The surface this nanobody covered on its target, a bacterial anti-anti-sigma factor, was made of a helix, neighbouring strands and nearby loops. It was largely hydrophobic, with charged and polar side chains mixed in.

Target sequence: MRDLTERKRAEEKATLQAREIIEISTPVIQIWDGILMAPLVGTLDSERTQQLMERLLERIVETDSAVALLDVTGVPTIDTRTAQHLAETTTAVRLLGAQAVLTGVRPAIAQTLAHLGVDLGNITTRSTLAAGLRVALNLLNLQMVSGNGSGRKDAQ

Starting nanobody: QVKLEESGGGLVQAGGSLRLSCAASERLGDLALLAWFRQAPGAEREFVAVIISEGGDTYYADSVKGRFTISRDNAKVTVYLQMNNLKREDTAVYFCAVKDFSYVGGILPVYTYWGQGTQVTVSS

Backbone model:
Amino acid sequence: MRDLTERKRAEEKATLQAREIIEISTPVIQIWDGILMAPLVGTLDSERTQQLMERLLERIVETDSAVALLDVTGVPTIDTRTAQHLAETTTAVRLLGAQAVLTGVRPAIAQTLAHLGVDLGNITTRSTLAAGLRVALNLLNLQMVSGNGSGRKDAQ
Amino acid sequence: QVKLEESGGGLVQAGGSLRLSCAASERLGDLALLAWFRQAPGAEREFVAVIISEGGDTYYADSVKGRFTISRDNAKVTVYLQMNNLKREDTAVYFCAVKDFSYVGGILPVYTYWGQGTQVTVSS
């Protein structure tokens, strides 16, 4: 009983520390040659979203990346201003010659984006980060998997 | 910390086949990229094949497409590379690599692990 209470406190503290690190830093991670990822976690506000997006654009130029994954798996809700910032960022990413993919789009987030009427343009969206990775790898690697020799053949 | 151990390399005649294995010391995350790279003498390391642990989608370099097949077991602790119709140009040290993605307390760390490599030599 006492061990469970102390373990729960330790787990809660570790979780709070991890959220604090993310909220202080806005990490843009290179997960593959030519692929950047920006995990959006917790409550998104306008300032934090702006900082992350500015860092993403800088990293695209620095690494000459072709794909940027914007992952909202860890975002419970999204408001109008944040949705507009995402739209502006996808436009800027495309102007730098890269493609943006919005990942982790759960039904609730999709309904919110549709309700808010924010035009995300032609941004590719996927419900999971894994699905976005498939898009990104197709854009980079197999290039012209023009025949049925695509990377998904074994999954058939 | 995950450790990767390659095996299955060796000497083979052109047109022959080899199967490489890469064993991970522990189960990998559901969201990981499991890959093979290779490096010939005097050359830069180059991509060969990758499989996404979730869903099992596979992707190949053009030079090996149709000849090589990457796969994994259901326990996600072993990655395989079946190499058929081997050519002299396939001679290299082959490396297993893993990028493991796991959310931890709201952070998405990316861990990159490399094996030590296994030699594949294709004779004429």
């Amino acid at each position: 009983m006492r061990d469970l209470t102390e373990r729960k406190r330790a787990e809660e503290k570790a979780t709070l520390q991890a959220r604090e690190i993310i909220e202080i830093s806005t990490p843009v991670i290179q997960i593959w040659d030519g692929i950047l990822m920006a995990p959006l976690v917790g409550t998104l506000d306008s300032e934090r979203t702006q900082q992350l997006m500015e860092r993403l654009l800088e990293r695209i130029v620095e690494t000459d990346s072709a794909v940027a994954l914007l992952d909202v798996t860890g975002v419970p809700t999204i408001d109008t201003r944040t949705a507009q910032h995402l739209a502006e960022t996808t436009t800027a990413v495309r102007l730098l010659g890269a493609q943006a993919v919005l990942t982790g789009v759960r039904p609730a987030i999709a309904q919110t984006l549709a309700h808010l009427g924010v035009d995300l343009g032609n941004i590719t969206t996927r419900s999971t980060l894994a699905a976005g990775l498939r898009v990104a790898l197709n854009l980079l690697n197999l290039q012209m998997v023009s025949g049925n020799g695509s990377g998904r053949k074994d999954a058939q | 910390q995950v450790k990767l151990e390659e095996s299955g390399g060796g000497l083979v005649q052109a047109g022959g086949s080899l199967r490489l294995s890469c064993a991970a010391s522990e189960r990998l995350g559901d969201l990981a990229l499991l890959a093979w790279f290779r490096q010939a003498p005097g050359a830069e390391r180059e991509f060969v094949a990758v499989i996404i642990s979730e869903g099992g989608d596979t992707y190949y370099a053009d030079s090996v497409k149709g000849r090589f097949t990457i796969s994994r077991d259901n326990a996600k602790v072993t990655v395989y590379l079946q190499m058929n119709n081997l050519k002299r140009e396939d001679t290299a040290v082959y490396f297993c690599a893993v990028k493991d993605f796991s959310y931890v307390g709201g952070i998405l760390p990316v861990y990159t692990y490399w094996g030590q490599g296994t030699q594949v030599t294709v004779s004429s």

All structures and outcomes here were predicted by a model, and none was measured in the laboratory. Residues are numbered sequentially along each chain, not by an antibody scheme. A script chose the nanobody mutations, and each variant was compared with the parent sequence, meaning the best design up to that point.

## Ile52 in CDR2

Ile52→Phe ranked far lower. The isoleucine had rested against Leu133, Arg134 and Leu137 on the target helix, and with phenylalanine the model could not place the nanobody confidently. The ring may have been too bulky for that space.

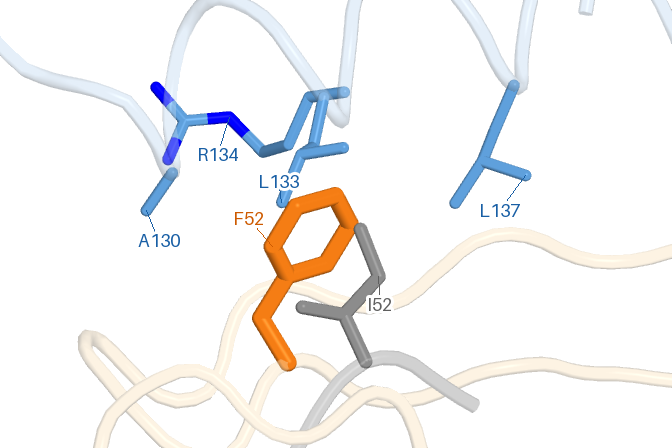
Ile52→Phe beside target Leu133, Arg134 and Leu137, with the old side chain gray, the new one orange and target residues blue. Throughout, dashed lines are the polar contacts of just the one model drawn; some don't hold up in repeat predictions, and the text doesn't count them.

## Leu33 in CDR1

With Leu33→Phe, the modelled interaction became much weaker. Leucine had packed against target Trp32, but the variant had no reliable pose. Staying hydrophobic was evidently not enough, so shape probably mattered.

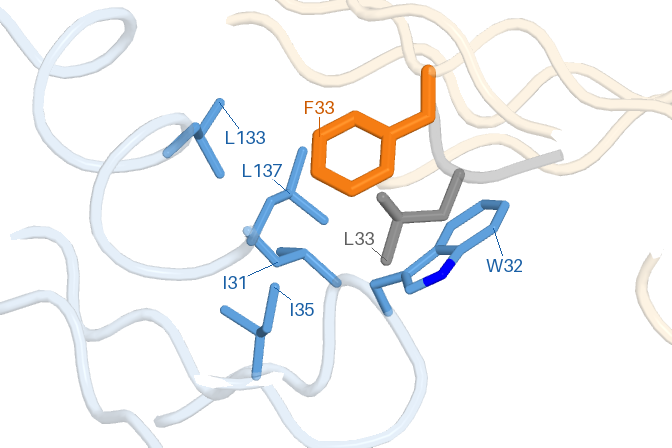
Leu33→Phe with target Ile31, Trp32 and Leu133.

## Tyr103 in CDR3

Tyr103→Ile fell far down the ranking. Tyrosine had hydrogen-bonded to target Asp71, which an isoleucine side chain cannot do, and no dependable complex emerged.

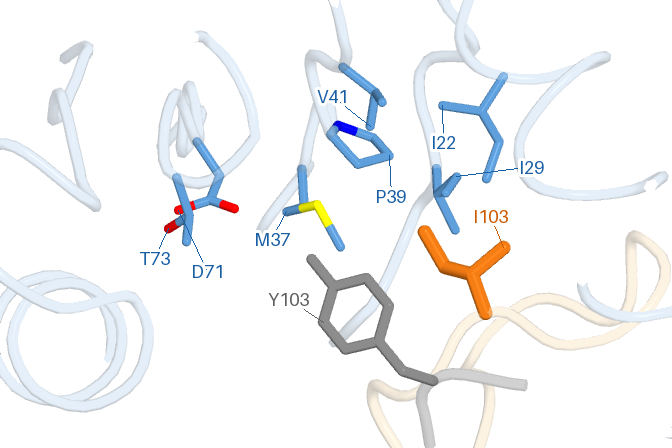
Tyr103→Ile with target Met37, Asp71 and Thr73.

## A charge at 52

Ile52→Glu also ranked much lower, with the nanobody's placement uncertain. Glutamate might have paired with target Arg134, but it would also have brought a charge close to the target's leucines. Together with the phenylalanine result, this suggested a preference for a compact, nonpolar side chain.

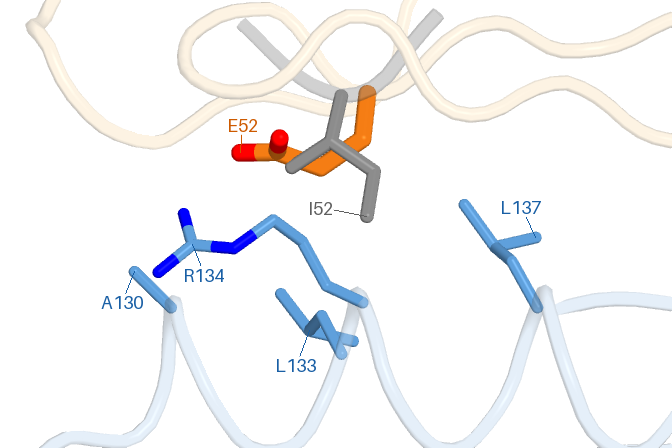
Ile52→Glu near target Leu133, Arg134 and Leu137.

## Tryptophan at 103

Tyr103→Trp greatly weakened the modelled interaction and left no trustworthy pose. Tryptophan is aromatic and can donate a hydrogen bond, but its donor sits elsewhere on a wider ring, perhaps poorly placed for target Asp71.

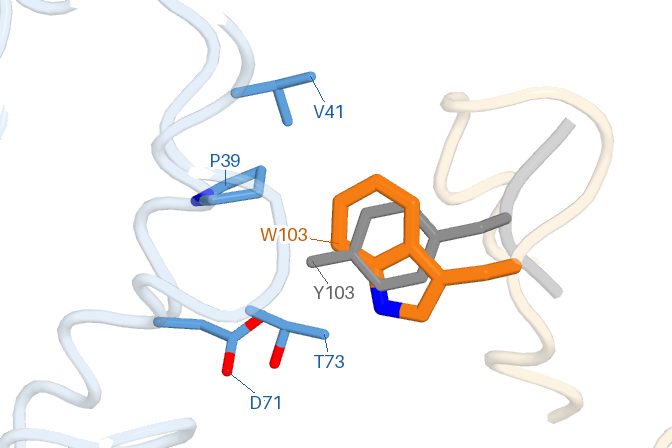
Tyr103→Trp laid onto the parent's pose, with target Asp71 and Thr73.

## Glu54 in CDR2

Glu54→Leu ranked far below the parent sequence, and the model settled on no convincing complex. Glutamate had touched target Ala130, seemingly a reasonable neighbour for leucine. Losing a negative charge near target Arg134 may have been the real cost.

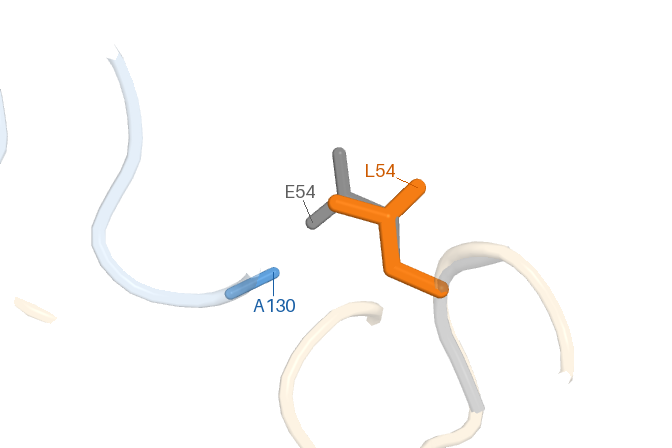
Glu54→Leu laid onto the parent's pose, with target Ala130.

## Gly56 in CDR2

Gly56→Asp ranked higher and became the parent sequence. Neither residue made a steady target contact, and nanobody Ile52 actually lost its packing on target Leu133. The contacts did not explain the gain, though extra negative charge may have suited a loop facing target Arg134.

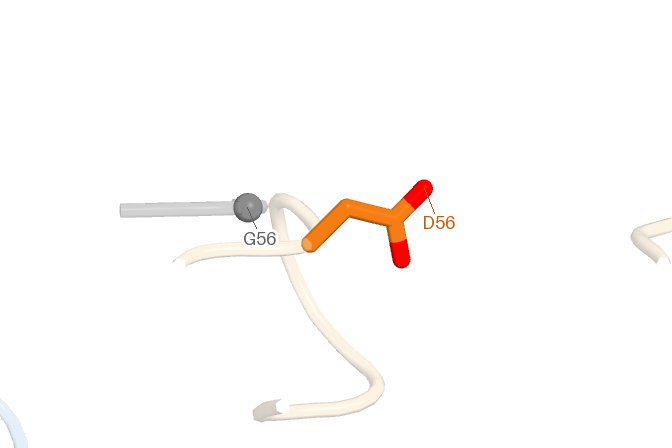
Gly56→Asp, with no target residue close enough to be drawn.

## Phe101 in CDR3

Phe101→Tyr made the modelled interaction far weaker. The phenylalanine had nestled among target Ile31, Met37, Leu129 and Leu133, bridging strands and helix. Adding just a hydroxyl left the pose unresolved, plausibly because this greasy site offered it neither room nor a hydrogen-bonding partner.

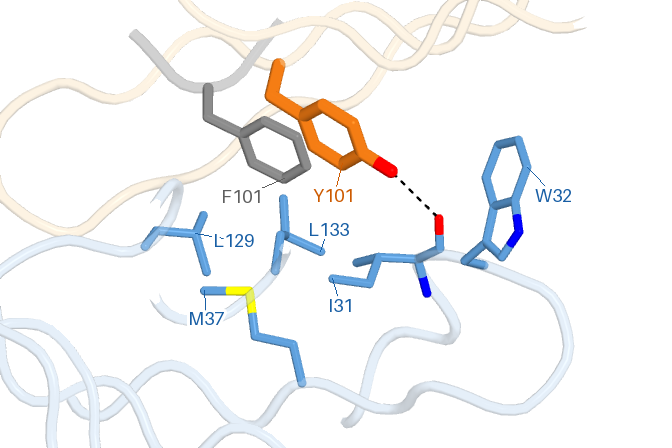
Phe101→Tyr among target Ile31, Met37, Leu129 and Leu133.

## Positions 59 and 104

Tyr59→Arg/Val104→Thr ranked much lower. Tyrosine had lain against target Leu137 and Asn138, whereas arginine, in a shifted pose, touched Leu137, Leu140 and Met144. Valine had only grazed target Thr15, and threonine made no lasting contact.

Nanobody Ile52 regained target Leu133, but the salt bridge that Glu54 made with target Arg134 in the parent disappeared. That loss may have contributed, although the two mutations could not be judged separately.

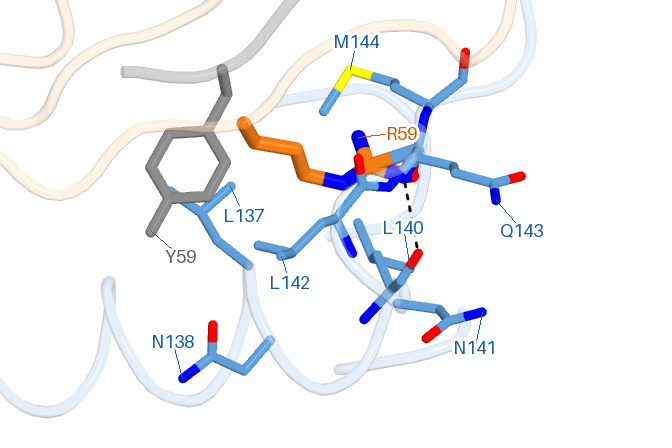
Tyr59→Arg with target Leu137, Asn138, Leu140 and Met144.

## Lys99 in CDR3

Lys99→Thr strengthened the modelled interaction and joined Asp56 in the parent sequence. Lysine had touched target Ile31 and Trp32, while threonine kept only Ile31. Elsewhere, nanobody Val110 gained packing on target Ile29, and Thr112 formed a hydrogen bond to the backbone of target Ile31. Removing a long, charged side chain may have let CDR3 settle better against this hydrophobic strand.

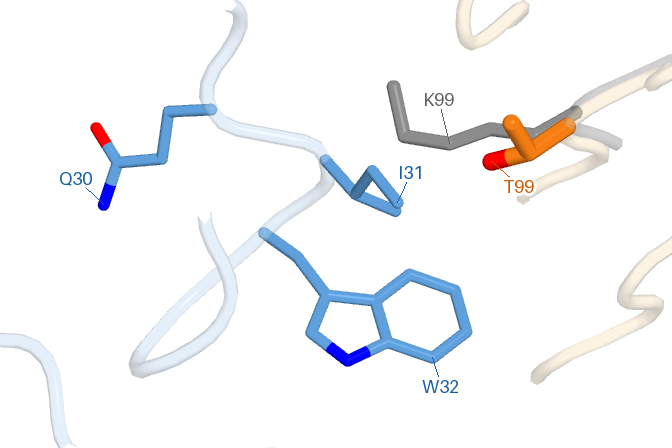
Lys99→Thr beside target Gln30, Ile31 and Trp32.

## Positions 29 and 112

Gly29→Ala/Thr112→Asp ranked far lower, without a credible pose. Gly29, in CDR1, had no steady target contact, while Thr112 had supplied the new hydrogen bond to target Ile31. Aspartate cannot normally donate such a bond, and alanine restricts the backbone more than glycine, so either could have been responsible.

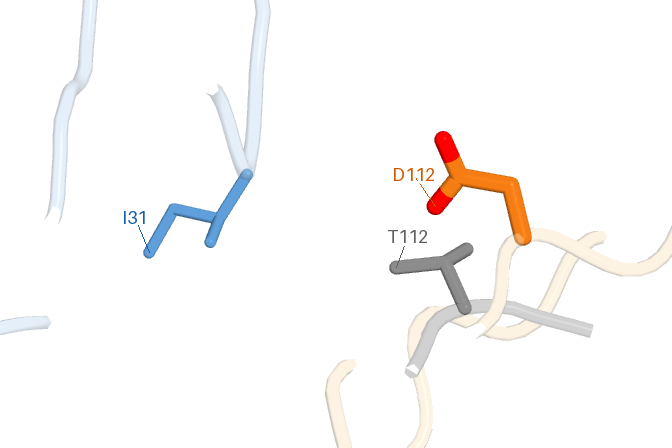
Thr112→Asp next to target Ile31.

## Tyrosine at 33

Under Leu33→Tyr, the modelled interaction weakened sharply and the placement became unreliable. In this parent, leucine touched both Trp32 and Leu133 of the target. Like phenylalanine, tyrosine may have crowded the space between them.

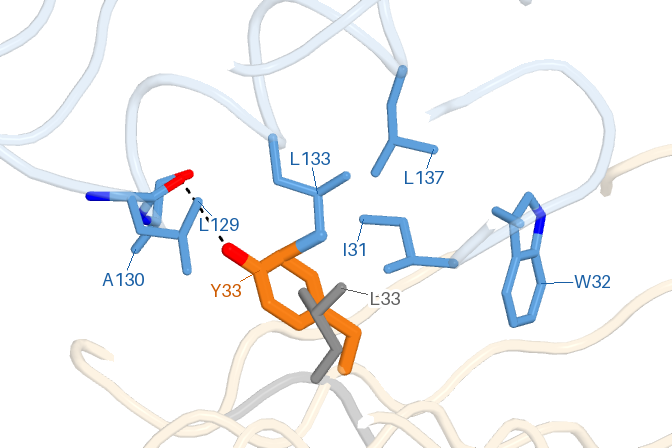
Leu33→Tyr with target Trp32, Leu129 and Leu133.

## Alanine at 33

Leu33→Ala likewise landed far below the parent sequence, with no confident placement. A methyl group probably could not fill the space by target Trp32 and Leu133. Since both larger and smaller residues fared badly, leucine appeared closely matched to the site.

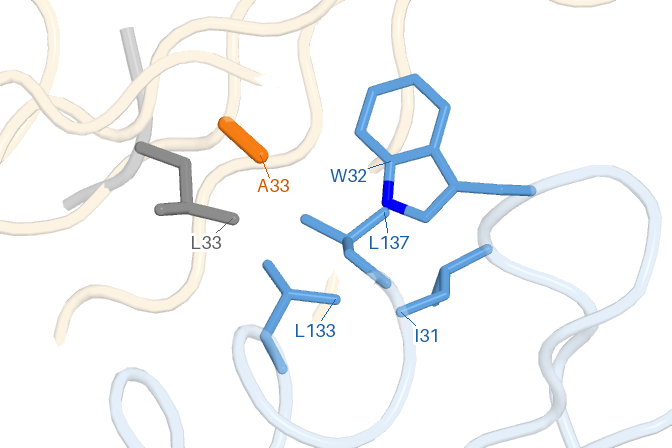
Leu33→Ala with target Trp32 and Leu133.

## Positions 103 and 108

Tyr103→Leu/Leu108→Met ranked lower. The parent's tyrosine had hydrogen-bonded to target Asp71 and Thr73 and packed on the latter, but leucine held no steady contact. Methionine at 108 kept target Met37 and traded Pro39 for Leu129. Nanobody Gly105 also lost its backbone hydrogen bond to target Arg19. The missing polar contacts were a plausible cause, though neither mutation was tested alone.

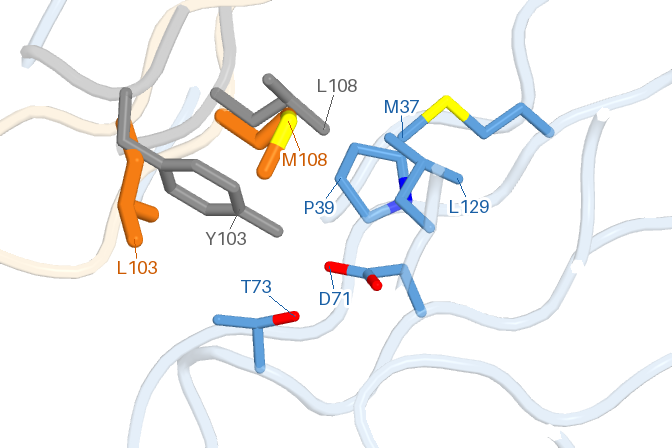
Tyr103→Leu/Leu108→Met with target Met37, Pro39, Asp71, Thr73 and Leu129.

## Gly105 in CDR3

Gly105→Tyr left the modelled interaction much weaker. The backbone hydrogen bond to target Arg19 vanished, and tyrosine found no stable partner. Nanobody Ile107, Leu108 and Val110 also lost their packing on target Ala18, Met37 and Ile29, respectively. Such widespread loss suggested that glycine allowed a loop shape that tyrosine disturbed.

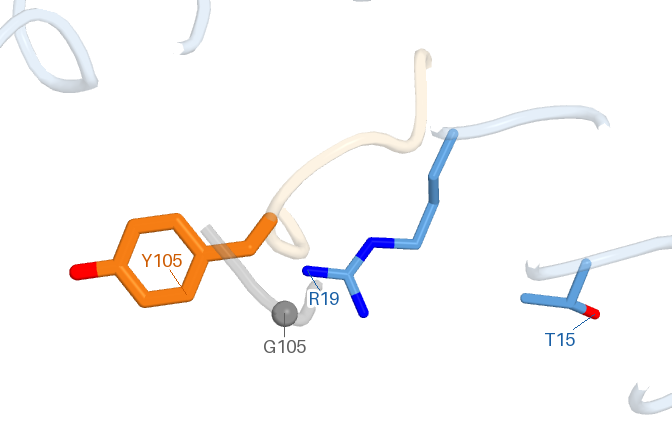
Gly105→Tyr near target Thr15 and Arg19.

## Positions 55 and 103

Gly55→Pro/Tyr103→Arg ranked lower. Glycine had merely brushed target Arg134, whereas proline made a backbone hydrogen bond to it. Arginine formed a salt bridge with target Asp71 and still packed on Thr73, but tyrosine's hydrogen bond to Thr73 was gone, as was the one from nanobody Gly105 to target Arg19. The attractive new contacts apparently did not compensate, and the drop could not be assigned to either mutation.

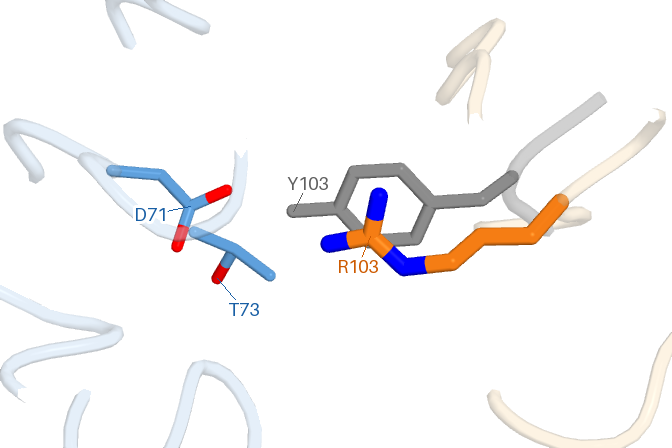
Tyr103→Arg with target Asp71 and Thr73.

## Positions 102 and 109

Ser102→Asp/Pro109→Tyr ranked higher, and both mutations were carried forward. Position 102 had no steady target contact before or after. Proline had lightly touched target Ala18, and tyrosine held no consistent contact. However, nanobody Leu108 gained packing on target Leu129. An indirect adjustment of CDR3 was possible, but neither mutation could claim the credit alone.

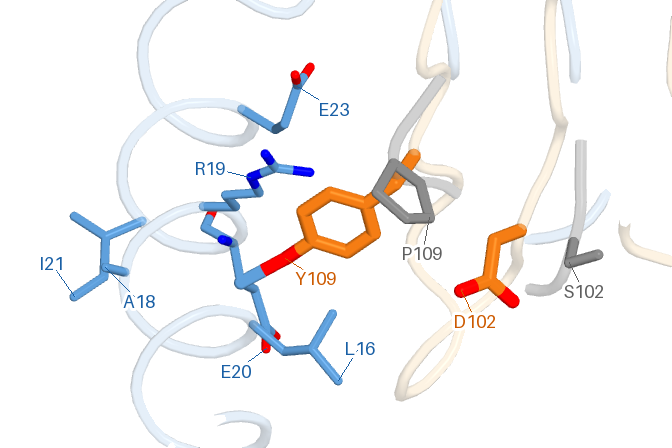
Ser102→Asp/Pro109→Tyr with target Ala18, Arg19, Glu20 and Glu23.

## Serine at 29

Gly29→Ser ranked far lower. Neither residue touched the target steadily, so contacts offered no explanation. CDR1 may have needed glycine's backbone freedom, which would also fit the earlier variant containing alanine here.

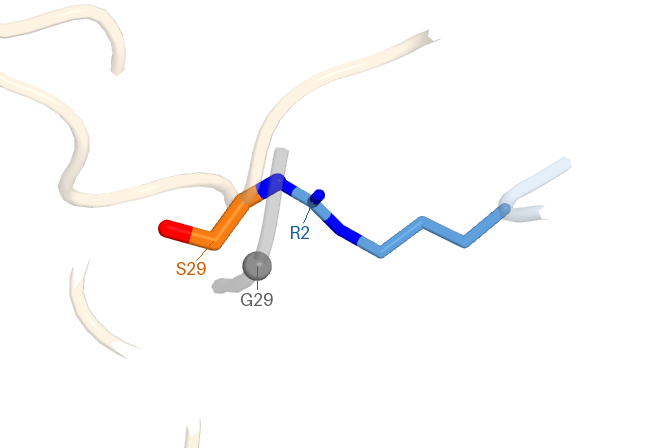
Gly29→Ser near target Arg2.

## The resulting design

The best design carried Gly56→Asp/Lys99→Thr/Ser102→Asp/Pro109→Tyr. It ranked far higher than the starting nanobody, and its predicted interface was moderately confident.

Final sequence: QVKLEESGGGLVQAGGSLRLSCAASERLGDLALLAWFRQAPGAEREFVAVIISEGDDTYYADSVKGRFTISRDNAKVTVYLQMNNLKREDTAVYFCAVTDFDYVGGILYVYTYWGQGTQVTVSS

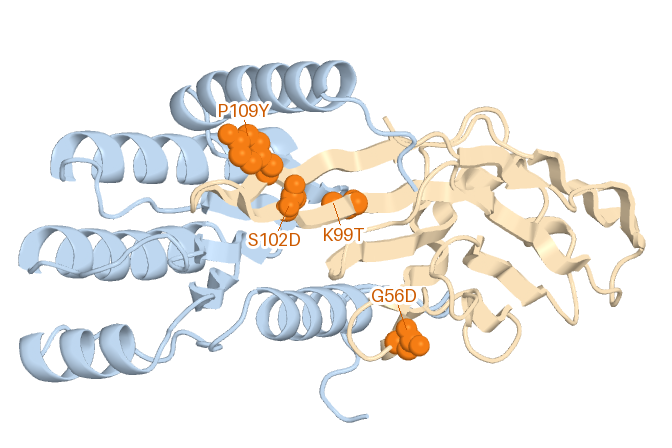
The final complex, with the target pale blue, the nanobody pale orange and side chains that differ from the start as orange spheres.

## What this target wants

The predictions favored closely fitted hydrophobic side chains across the target's strands and helix. Nanobody Leu33 met target Trp32 and Leu133, and Phe101 met Ile31, Leu129 and Leu133. Nanobody Phe37 and Val50 also covered target Trp32, while Leu31 and Leu108 shared target Leu129. Along the helix, nanobody Ile52 lay against target Arg134, and Tyr59 against Leu137 and Asn138.

The polar sites favored specific partners. Acidic nanobody residues at 54 and 57 formed salt bridges with target Arg134, and Tyr103 hydrogen-bonded to target Asp71 and Thr73. Beside target Ile31, a short, neutral threonine at 99 was preferred to lysine. The other retained mutations made no steady target contact, so positions off the interface were also worth exploring.

The predictions argued against aromatic rings at nanobody positions 33 and 52, alanine at 33, glutamate at 52, leucine at 54 and a hydroxyl on Phe101. They favored keeping Tyr103, since every variant replacing it ranked lower, and keeping Gly29 and Gly105, which probably helped the loops take their shape.